# Designing a nanobody against a Glutamicibacter DUF7341 protein

The target, a DUF7341 domain-containing protein from Glutamicibacter: MRDLIHQLTRTHYFDGKMQESLLAQIEGAAQPDRAGGASGPTSELKVPVDVGAISIRQNIDWEARDLHYSLNGTDTGTLTSIIQAFETEQRDEWVKHLEGKLWEWANSIRSYLNPVKPPRKINQPCPACGVHLYGAEHEVALVLYCWGEDEAMLPPAEWRAQCRVCPAVWEGDQLGWLSKVLAG

The starting nanobody, numbered sequentially along the chain: QVQLVESGGGLVQAGGSLRLSCAASGFTFSILSMRWYRQAPGKEREWVAAIFARDGSTYYADSVKGRFTISRDNAKNTVYLQMNSLKPEDTAVYYCNVTTPGGPLSLSHYWGQGTQVTVSA

Predicted starting complex, target first:
Amino acid sequence: MRDLIHQLTRTHYFDGKMQESLLAQIEGAAQPDRAGGASGPTSELKVPVDVGAISIRQNIDWEARDLHYSLNGTDTGTLTSIIQAFETEQRDEWVKHLEGKLWEWANSIRSYLNPVKPPRKINQPCPACGVHLYGAEHEVALVLYCWGEDEAMLPPAEWRAQCRVCPAVWEGDQLGWLSKVLAG
Amino acid sequence: QVQLVESGGGLVQAGGSLRLSCAASGFTFSILSMRWYRQAPGKEREWVAAIFARDGSTYYADSVKGRFTISRDNAKNTVYLQMNSLKPEDTAVYYCNVTTPGGPLSLSHYWGQGTQVTVSA
């Protein structure tokens, strides 16, 4: 429980780097001017409101206040202070429930701010090992890693095809070769 | 028009059981939680049990854990408190409480009028 409260409310290490609190990150995304750099007189260029970030922040706020009221009889204060107060809870069943909620809140913020696009499936057998589908869920073995940050497609020069069953990898000119082999 | 109507209170002997009901109507926002509180004469109002509407999670005060069960009938928008193994110290006016979103960074609370529970020795 203490680690999740720390991640939500304080600067912390995650994924190899120091990050702002998750609450600060989602609050920053919820601001009407997310670009932050538009300091000029170009008020006609408006950044759209991030409805998803606002919704996540508001739902966390309402749920945390509701739980705080059940535990302590109050629902006032900053969201940060409300969530930090959960750290002092010692009743075992409440600690267990709070840990689940804290994880859900942290995960919802991270999933929203850092969406991961899956690699594109190449629905053909790997030309190196011959495997098409593998595992109990019949997953496609041959995949193309073509997505970058913000769900933008990378330039083709940065694409990488990979078999998930054998060590085969194709980059650069090798993608051209792979394309010809799969077309044949 | 928001209305909370409690029922099911009464006089019961120690060791007996009662089932309280709170029917909720007229809400325009999604209900976050439904709760039971109680207030004995000369004492502060105390929390008894809660049910979180989103996932149905339940919470109980230590003094009632294992004896009381909170539940909800979504079709009737009604919350129940099943009270078993009642003790004289359970004697109180029992209140239903409902929370909804109030606005940015706030909740709205709604309270019923209360129903008397009396447990005789």

All structures and binding outcomes here come from computed predictions, not from measurements.

## 1. Pro101→Met

With Pro101→Met in CDR3, the modelled interface deteriorated sharply against the starting design, our first reference. The proline had packed against Trp62, on a target helix, whereas the methionine design could not be placed reliably on the target. Methionine can pack against a tryptophan too, so the trouble may have lain in the loop's shape rather than in lost hydrophobicity.

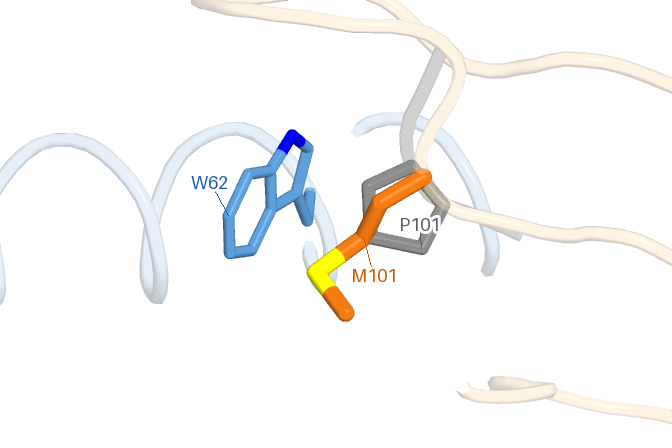
Pro101→Met beside target Trp62, with the old side chain in gray, the new one in orange and the target in blue. Throughout, dashed lines are the polar contacts of just the one model drawn; a bond that most other predictions lack is treated as absent in the text.

## 2. Pro101→Gln/Pro104→Ser

Pro101→Gln/Pro104→Ser also made the modelled interface much worse. In the reference, Pro101 lay against target Trp62 and Pro104 only grazed target Gln58. Without them, no dependable binding mode emerged. Removing both prolines may have loosened CDR3 too much, but neither swap could be blamed individually.

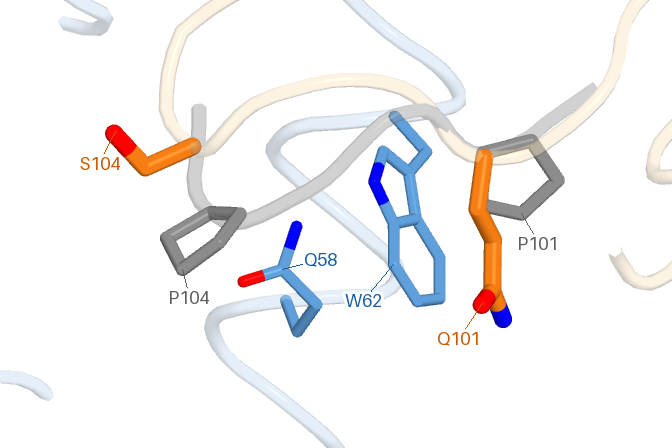
Pro101→Gln/Pro104→Ser, with target Gln58 and Trp62.

## 3. Ser33→Asn/Leu105→Pro

Pairing Ser33→Asn in CDR1 with Leu105→Pro in CDR3 caused a large deterioration, leaving the modelled complex uncertain. Ser33 had hydrogen-bonded to target Asp66, while Leu105 had packed against target Asp61 and made a backbone hydrogen bond to target Arg65. Asparagine may be too long to replace the serine hydroxyl, and proline restricts the backbone. Either could have disturbed the fit.

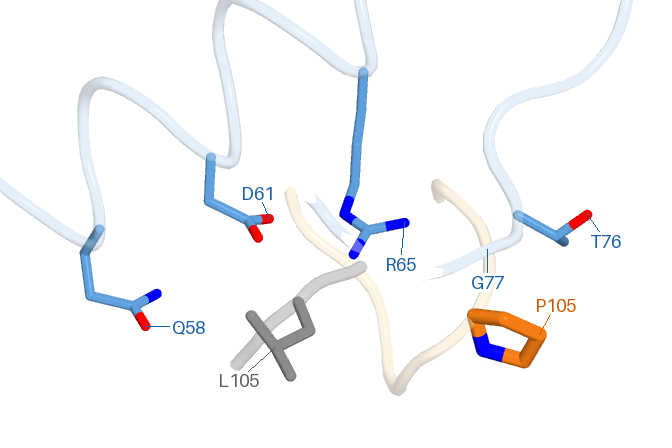
Leu105→Pro laid onto the reference pose, near target Gln58, Asp61 and Arg65.

## 4. Pro101→Ile

The modelled interface deteriorated severely with Pro101→Ile. As with methionine, the proline's contact with target Trp62 gave way to a complex with no trustworthy arrangement. Offering that tryptophan a larger hydrophobic side chain was evidently not enough in this background.

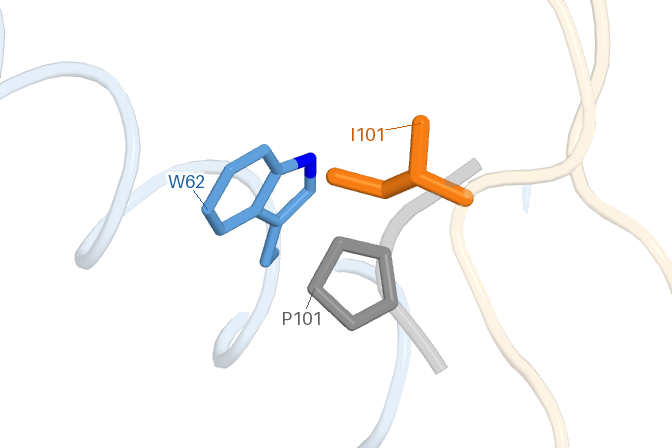
Pro101→Ile laid onto the reference pose, beside target Trp62.

## 5. Tyr59→Met/Pro101→Gln

Tyr59→Met/Pro101→Gln improved the modelled interface greatly and became the reference. In CDR2, Tyr59 had packed against target Trp94 and His97; methionine kept those contacts and reached Glu93 as well. Gln101 took over the packing on target Trp62. Elsewhere in CDR2, Phe52 gained contact with target His97, and Asp55 formed a salt bridge with target Lys101.

A flexible methionine may have let CDR2 settle closer to this helical surface, although the swaps were not tested separately. Since Gln101 had also appeared in design 2, its effect seemed to depend on the accompanying swap. Proline was not indispensable here.

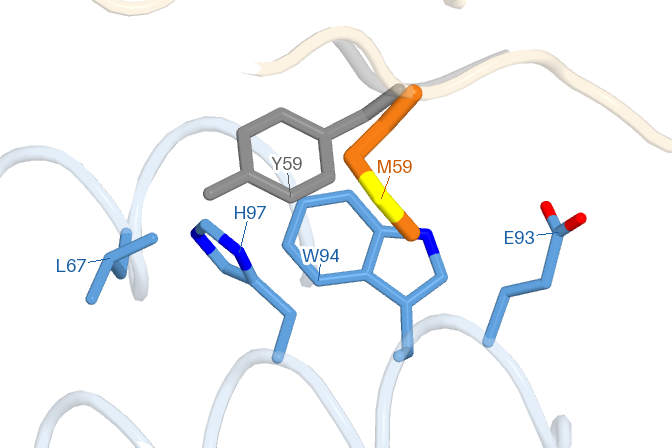
Tyr59→Met, with target Leu67, Glu93, Trp94 and His97.

## 6. Thr99→Gly/Gly103→Ser

A steep deterioration of the modelled interface followed Thr99→Gly/Gly103→Ser, both in CDR3. Thr99 had hydrogen-bonded to target Asp66, and the Gly103 backbone to target Trp62; neither replacement held a consistent contact. The binder's Leu32 also lost its packing on Asp66, Arg35 its bond to the Asp66 backbone, and Arg54 its salt bridge with target Glu104. New contacts from binder Arg35, Tyr37 and Trp47 around target Tyr69 and Ser70 did not compensate, suggesting that the grip around Asp66 mattered more.

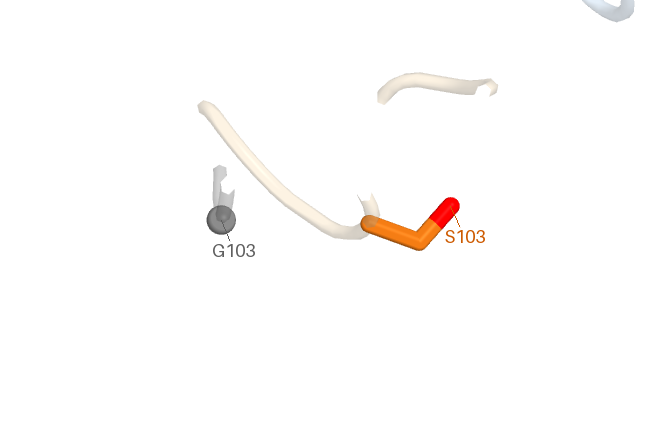
Gly103→Ser, with the old binder laid onto the new pose and no target residue close enough to draw.

## 7. Ser33→Tyr/Gly102→Phe

Introducing Ser33→Tyr/Gly102→Phe left the modelled interface far worse, with no convincing placement of the nanobody. Ser33 had supplied a hydrogen bond to target Asp66, and Gly102 in CDR3 had just brushed target Trp62. Aromatic rings in place of such small residues could have crowded the target helix or distorted the binder's loops.

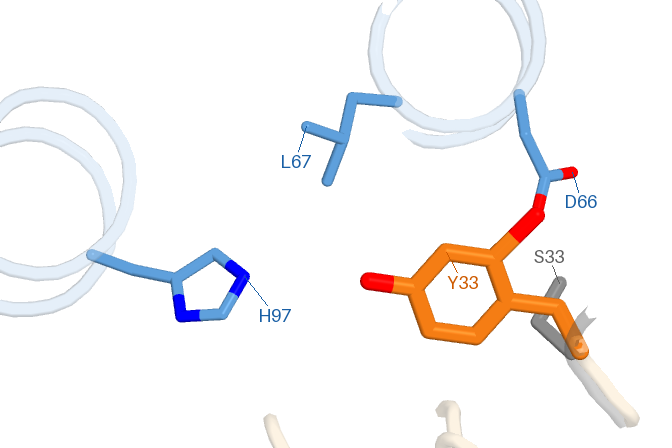
Ser33→Tyr among target Asp66, Leu67 and His97.

## 8. Ser33→Val/His109→Lys

Under Ser33→Val/His109→Lys, the modelled interface deteriorated heavily and the binding mode became uncertain. Valine has no hydroxyl to offer target Asp66. His109, in CDR3, had packed against target Tyr69 and hydrogen-bonded to Asp75 in a target loop. Lysine might in principle pair with that aspartate, but no such pairing could be established. Every Ser33 replacement had now fared badly, though always alongside another swap.

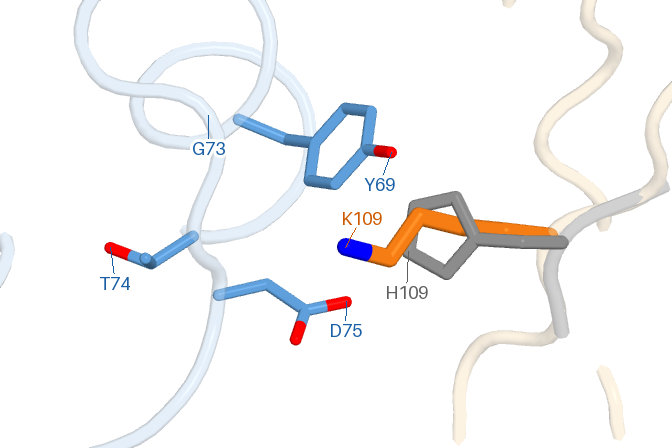
His109→Lys laid onto the reference pose, near target Tyr69 and Asp75.

## 9. Leu105→Lys

Leu105→Lys improved the modelled interface, and this design became the reference. Lysine gave up the leucine's packing on target Asp61 but kept the backbone hydrogen bond to target Arg65, while neighbouring Pro104 gained a backbone hydrogen bond to target Gln58. A positive side chain plausibly suits the vicinity of an aspartate better than leucine does. No salt bridge appeared, however, so the benefit may instead have come from a better-seated loop.

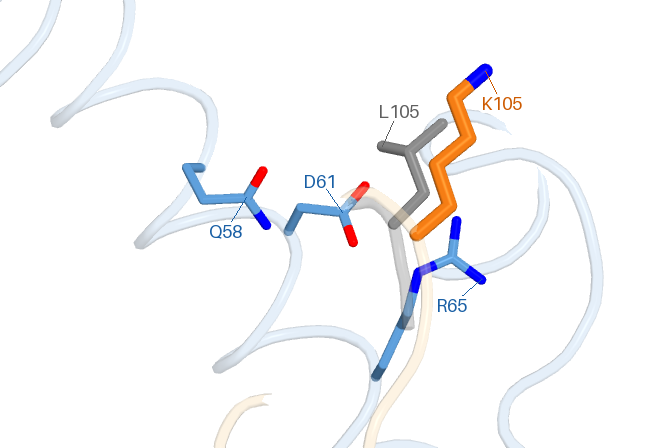
Leu105→Lys, with target Gln58, Asp61 and Arg65.

## 10. Pro104→Arg/Leu107→Arg

With Pro104→Arg/Leu107→Arg in CDR3, the modelled interface deteriorated markedly. Leu107 had nestled among target Trp62, Arg65, Asp66 and Asp75. Arginine formed a salt bridge with Asp75 but no longer packed on Asp66, and Arg104 lost the proline's backbone bond to target Gln58. Binder Leu32 and Thr99 also let go of Asp66, and Arg35 lost its bond to that residue's backbone while gaining packing on target Ser70. The new salt bridge apparently could not repay the disruption around Asp66.

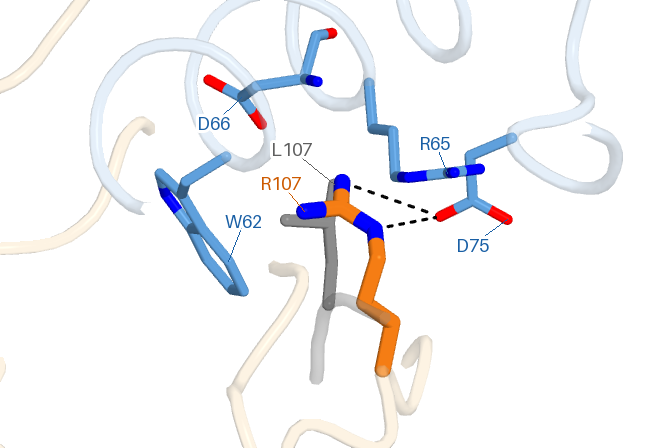
Leu107→Arg among target Trp62, Arg65, Asp66 and Asp75.

## 11. Phe52→Ser/Met59→His

The CDR2 pair Phe52→Ser/Met59→His brought a large deterioration, and the modelled complex lost any reliable orientation. Phe52 had packed against target Leu67, Trp94 and His97, and Met59 against target Glu93, Trp94 and His97. Making both positions more polar probably stripped the cover from this largely hydrophobic and aromatic patch.

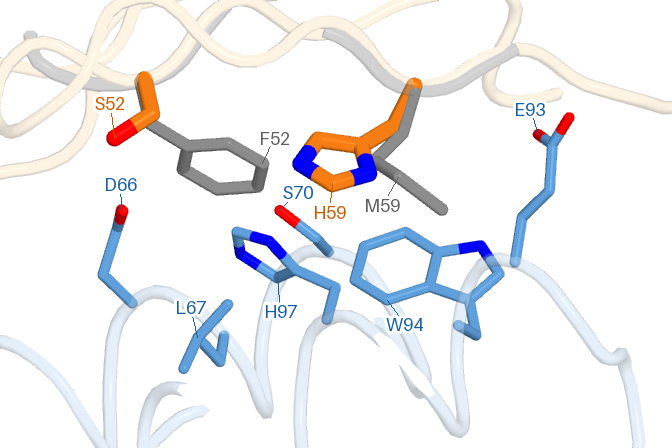
Phe52→Ser/Met59→His laid onto the reference pose, facing target Leu67, Glu93, Trp94 and His97.

## 12. Asp55→Thr/Ser106→Ile

Asp55→Thr/Ser106→Ile made the modelled interface deteriorate drastically, without a credible docking arrangement. In this reference, Asp55 of CDR2 made only glancing contact with target His97, while the Ser106 backbone in CDR3 hydrogen-bonded to target Trp62. Branched isoleucine may have disturbed that backbone, and threonine removed the charge that had paired with target Lys101 in design 5. Their contributions could not be separated.

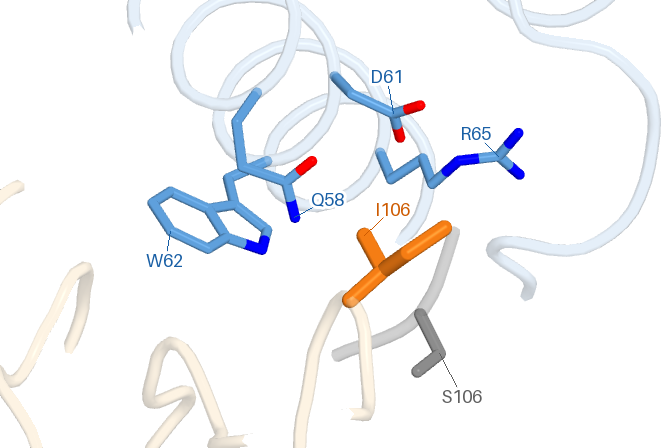
Ser106→Ile, with target Gln58, Asp61, Trp62 and Arg65.

## 13. Gly103→Ala/Leu107→Met

The modelled interface deteriorated substantially with Gly103→Ala/Leu107→Met in CDR3. Ala103 lost the glycine's backbone bond to target Trp62. Met107 still packed against target Arg65, Asp66 and Asp75, but it too lost Trp62. Binder Leu32, Phe52 and Pro104 lost contacts with target Asp66, Trp94 and Gln58, respectively, and new packing by binder Arg35 and Arg54 did not rescue the design. Both alanine and serine at 103 had now lost contact, hinting that this bend needs glycine's backbone freedom.

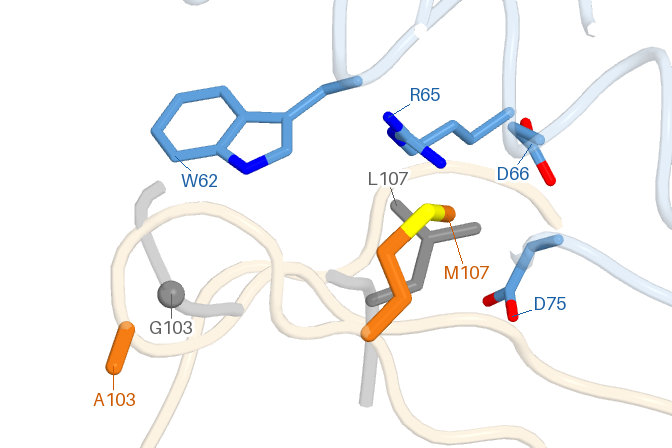
Gly103→Ala/Leu107→Met, with target Trp62, Arg65, Asp66 and Asp75.

## 14. Ala53→Val/His109→Ile

Ala53→Val/His109→Ile gave an improvement in the modelled interface and was carried forward as the reference. Position 53 in CDR2 had no persistent target contact before or after. Ile109 kept the histidine's packing on target Tyr69 but gave up its hydrogen bond to target Asp75, which the binder's Leu107 backbone now engaged instead. Binder Asn97 gained a hydrogen bond to Tyr69, and Thr99 packed against the same ring. A nonpolar side chain may have helped CDR3 close around the tyrosine, though an indirect contribution from Val53 remained possible.

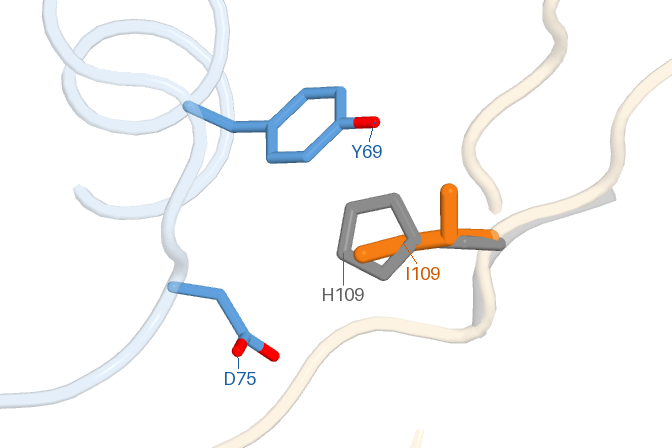
His109→Ile beside target Tyr69 and Asp75.

## 15. Gly102→Val

On its own, Gly102→Val produced a major deterioration of the modelled interface. Valine, like glycine, only skimmed target Trp62, and the damage appeared elsewhere in CDR3. Ser106 lost its backbone bond to Trp62, Leu107 its packing on that residue, and Asn97 its hydrogen bond to target Tyr69. Gly102 probably allows the loop shape that positions these residues, which would also fit the result with phenylalanine in design 7.

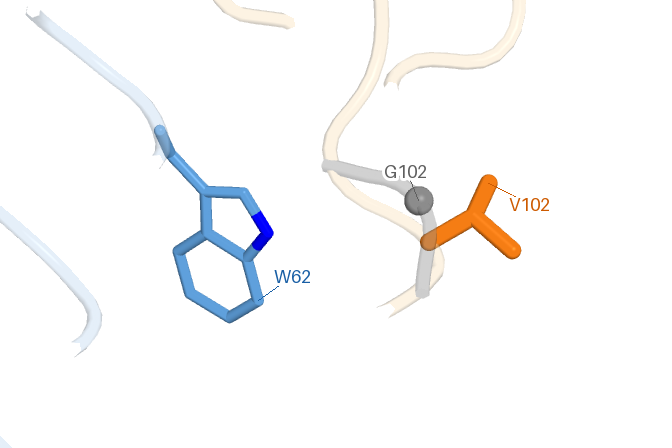
Gly102→Val beside target Trp62.

## 16. Phe52→Arg

After Phe52→Arg in CDR2, the modelled interface deteriorated strongly. The phenylalanine had packed against target Leu67, Trp94 and His97, whereas arginine found no stable partner. The nanobody shifted on the target, and its Asn97 lost the hydrogen bond to target Tyr69. Together with the serine in design 11, this suggested that the patch needs a large nonpolar partner.

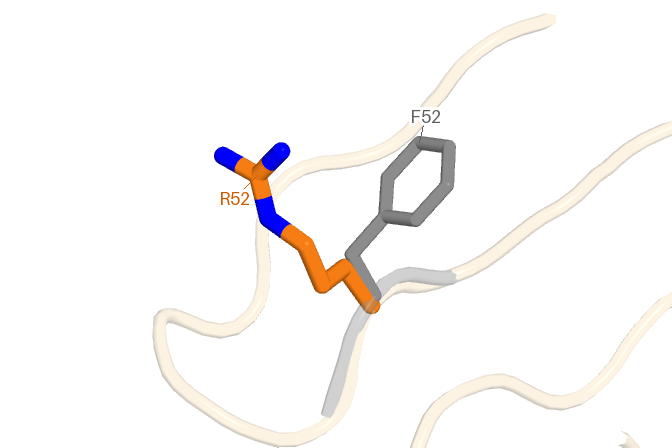
Phe52→Arg, with the old binder laid onto the new pose and no target residue near enough to draw.

## The resulting design

Design 14 was the best overall, carrying Ala53→Val/Tyr59→Met/Pro101→Gln/Leu105→Lys/His109→Ile. Its modelled interface was confidently predicted and greatly improved over the start.

Its sequence: QVQLVESGGGLVQAGGSLRLSCAASGFTFSILSMRWYRQAPGKEREWVAAIFVRDGSTMYADSVKGRFTISRDNAKNTVYLQMNSLKPEDTAVYYCNVTTQGGPKSLSIYWGQGTQVTVSA

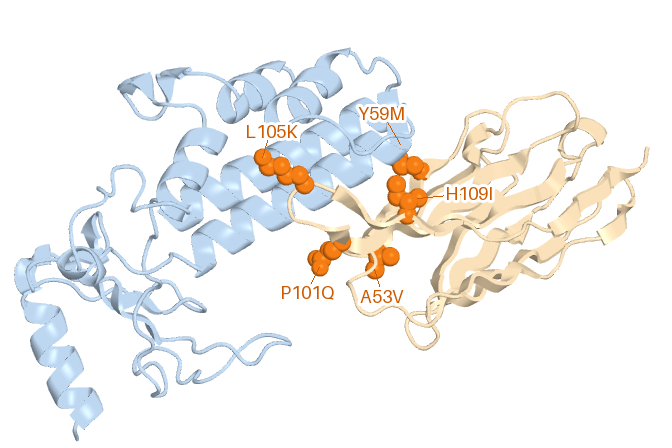
The final complex, with the target in pale blue, the binder in pale orange and the side chains that differ from the start as orange spheres.

## What this target wants from a binder

The predictions favor a polar network around target Asp66. The binder's Ser33 and Thr99 offer small hydroxyl side chains, Arg35 supplies a salt bridge and also bonds to target Ser70, and Leu32 packs alongside. Designs that loosened this network fared poorly, even when they gained contacts elsewhere.

Around target Trp62, the models favor a CDR3 whose shape is preserved. Gly102 appears to permit the bend, Gly103 and Ser106 bond to the tryptophan through their backbones, and Gln101 and Leu107 pack against it. Pro104 and Lys105 add backbone bonds to target Gln58 and Arg65, with lysine preferred over leucine at 105.

The target's aromatic surfaces are predicted to suit nonpolar partners: Phe52 against Leu67, Trp94 and His97, with Met59 and framework Trp47 sharing that patch, and Ile109 against Tyr69. Charges sit around the edge, where binder Arg54 pairs with target Glu63 and Glu104, Asp55 with target Lys101, and framework Lys65 with target Glu93. Arg54 also lies near the like-charged Lys101, a possible liability.

The clearest things to avoid, from single swaps, are arginine at binder position 52, valine at 102 and, at least in the starting background, methionine or isoleucine at 101. Paired swaps also caution against replacing Ser33, Gly103, Pro104 or Leu107. Overall, the predictions favor refining the packing while leaving the Asp66 network and the CDR3 backbone undisturbed.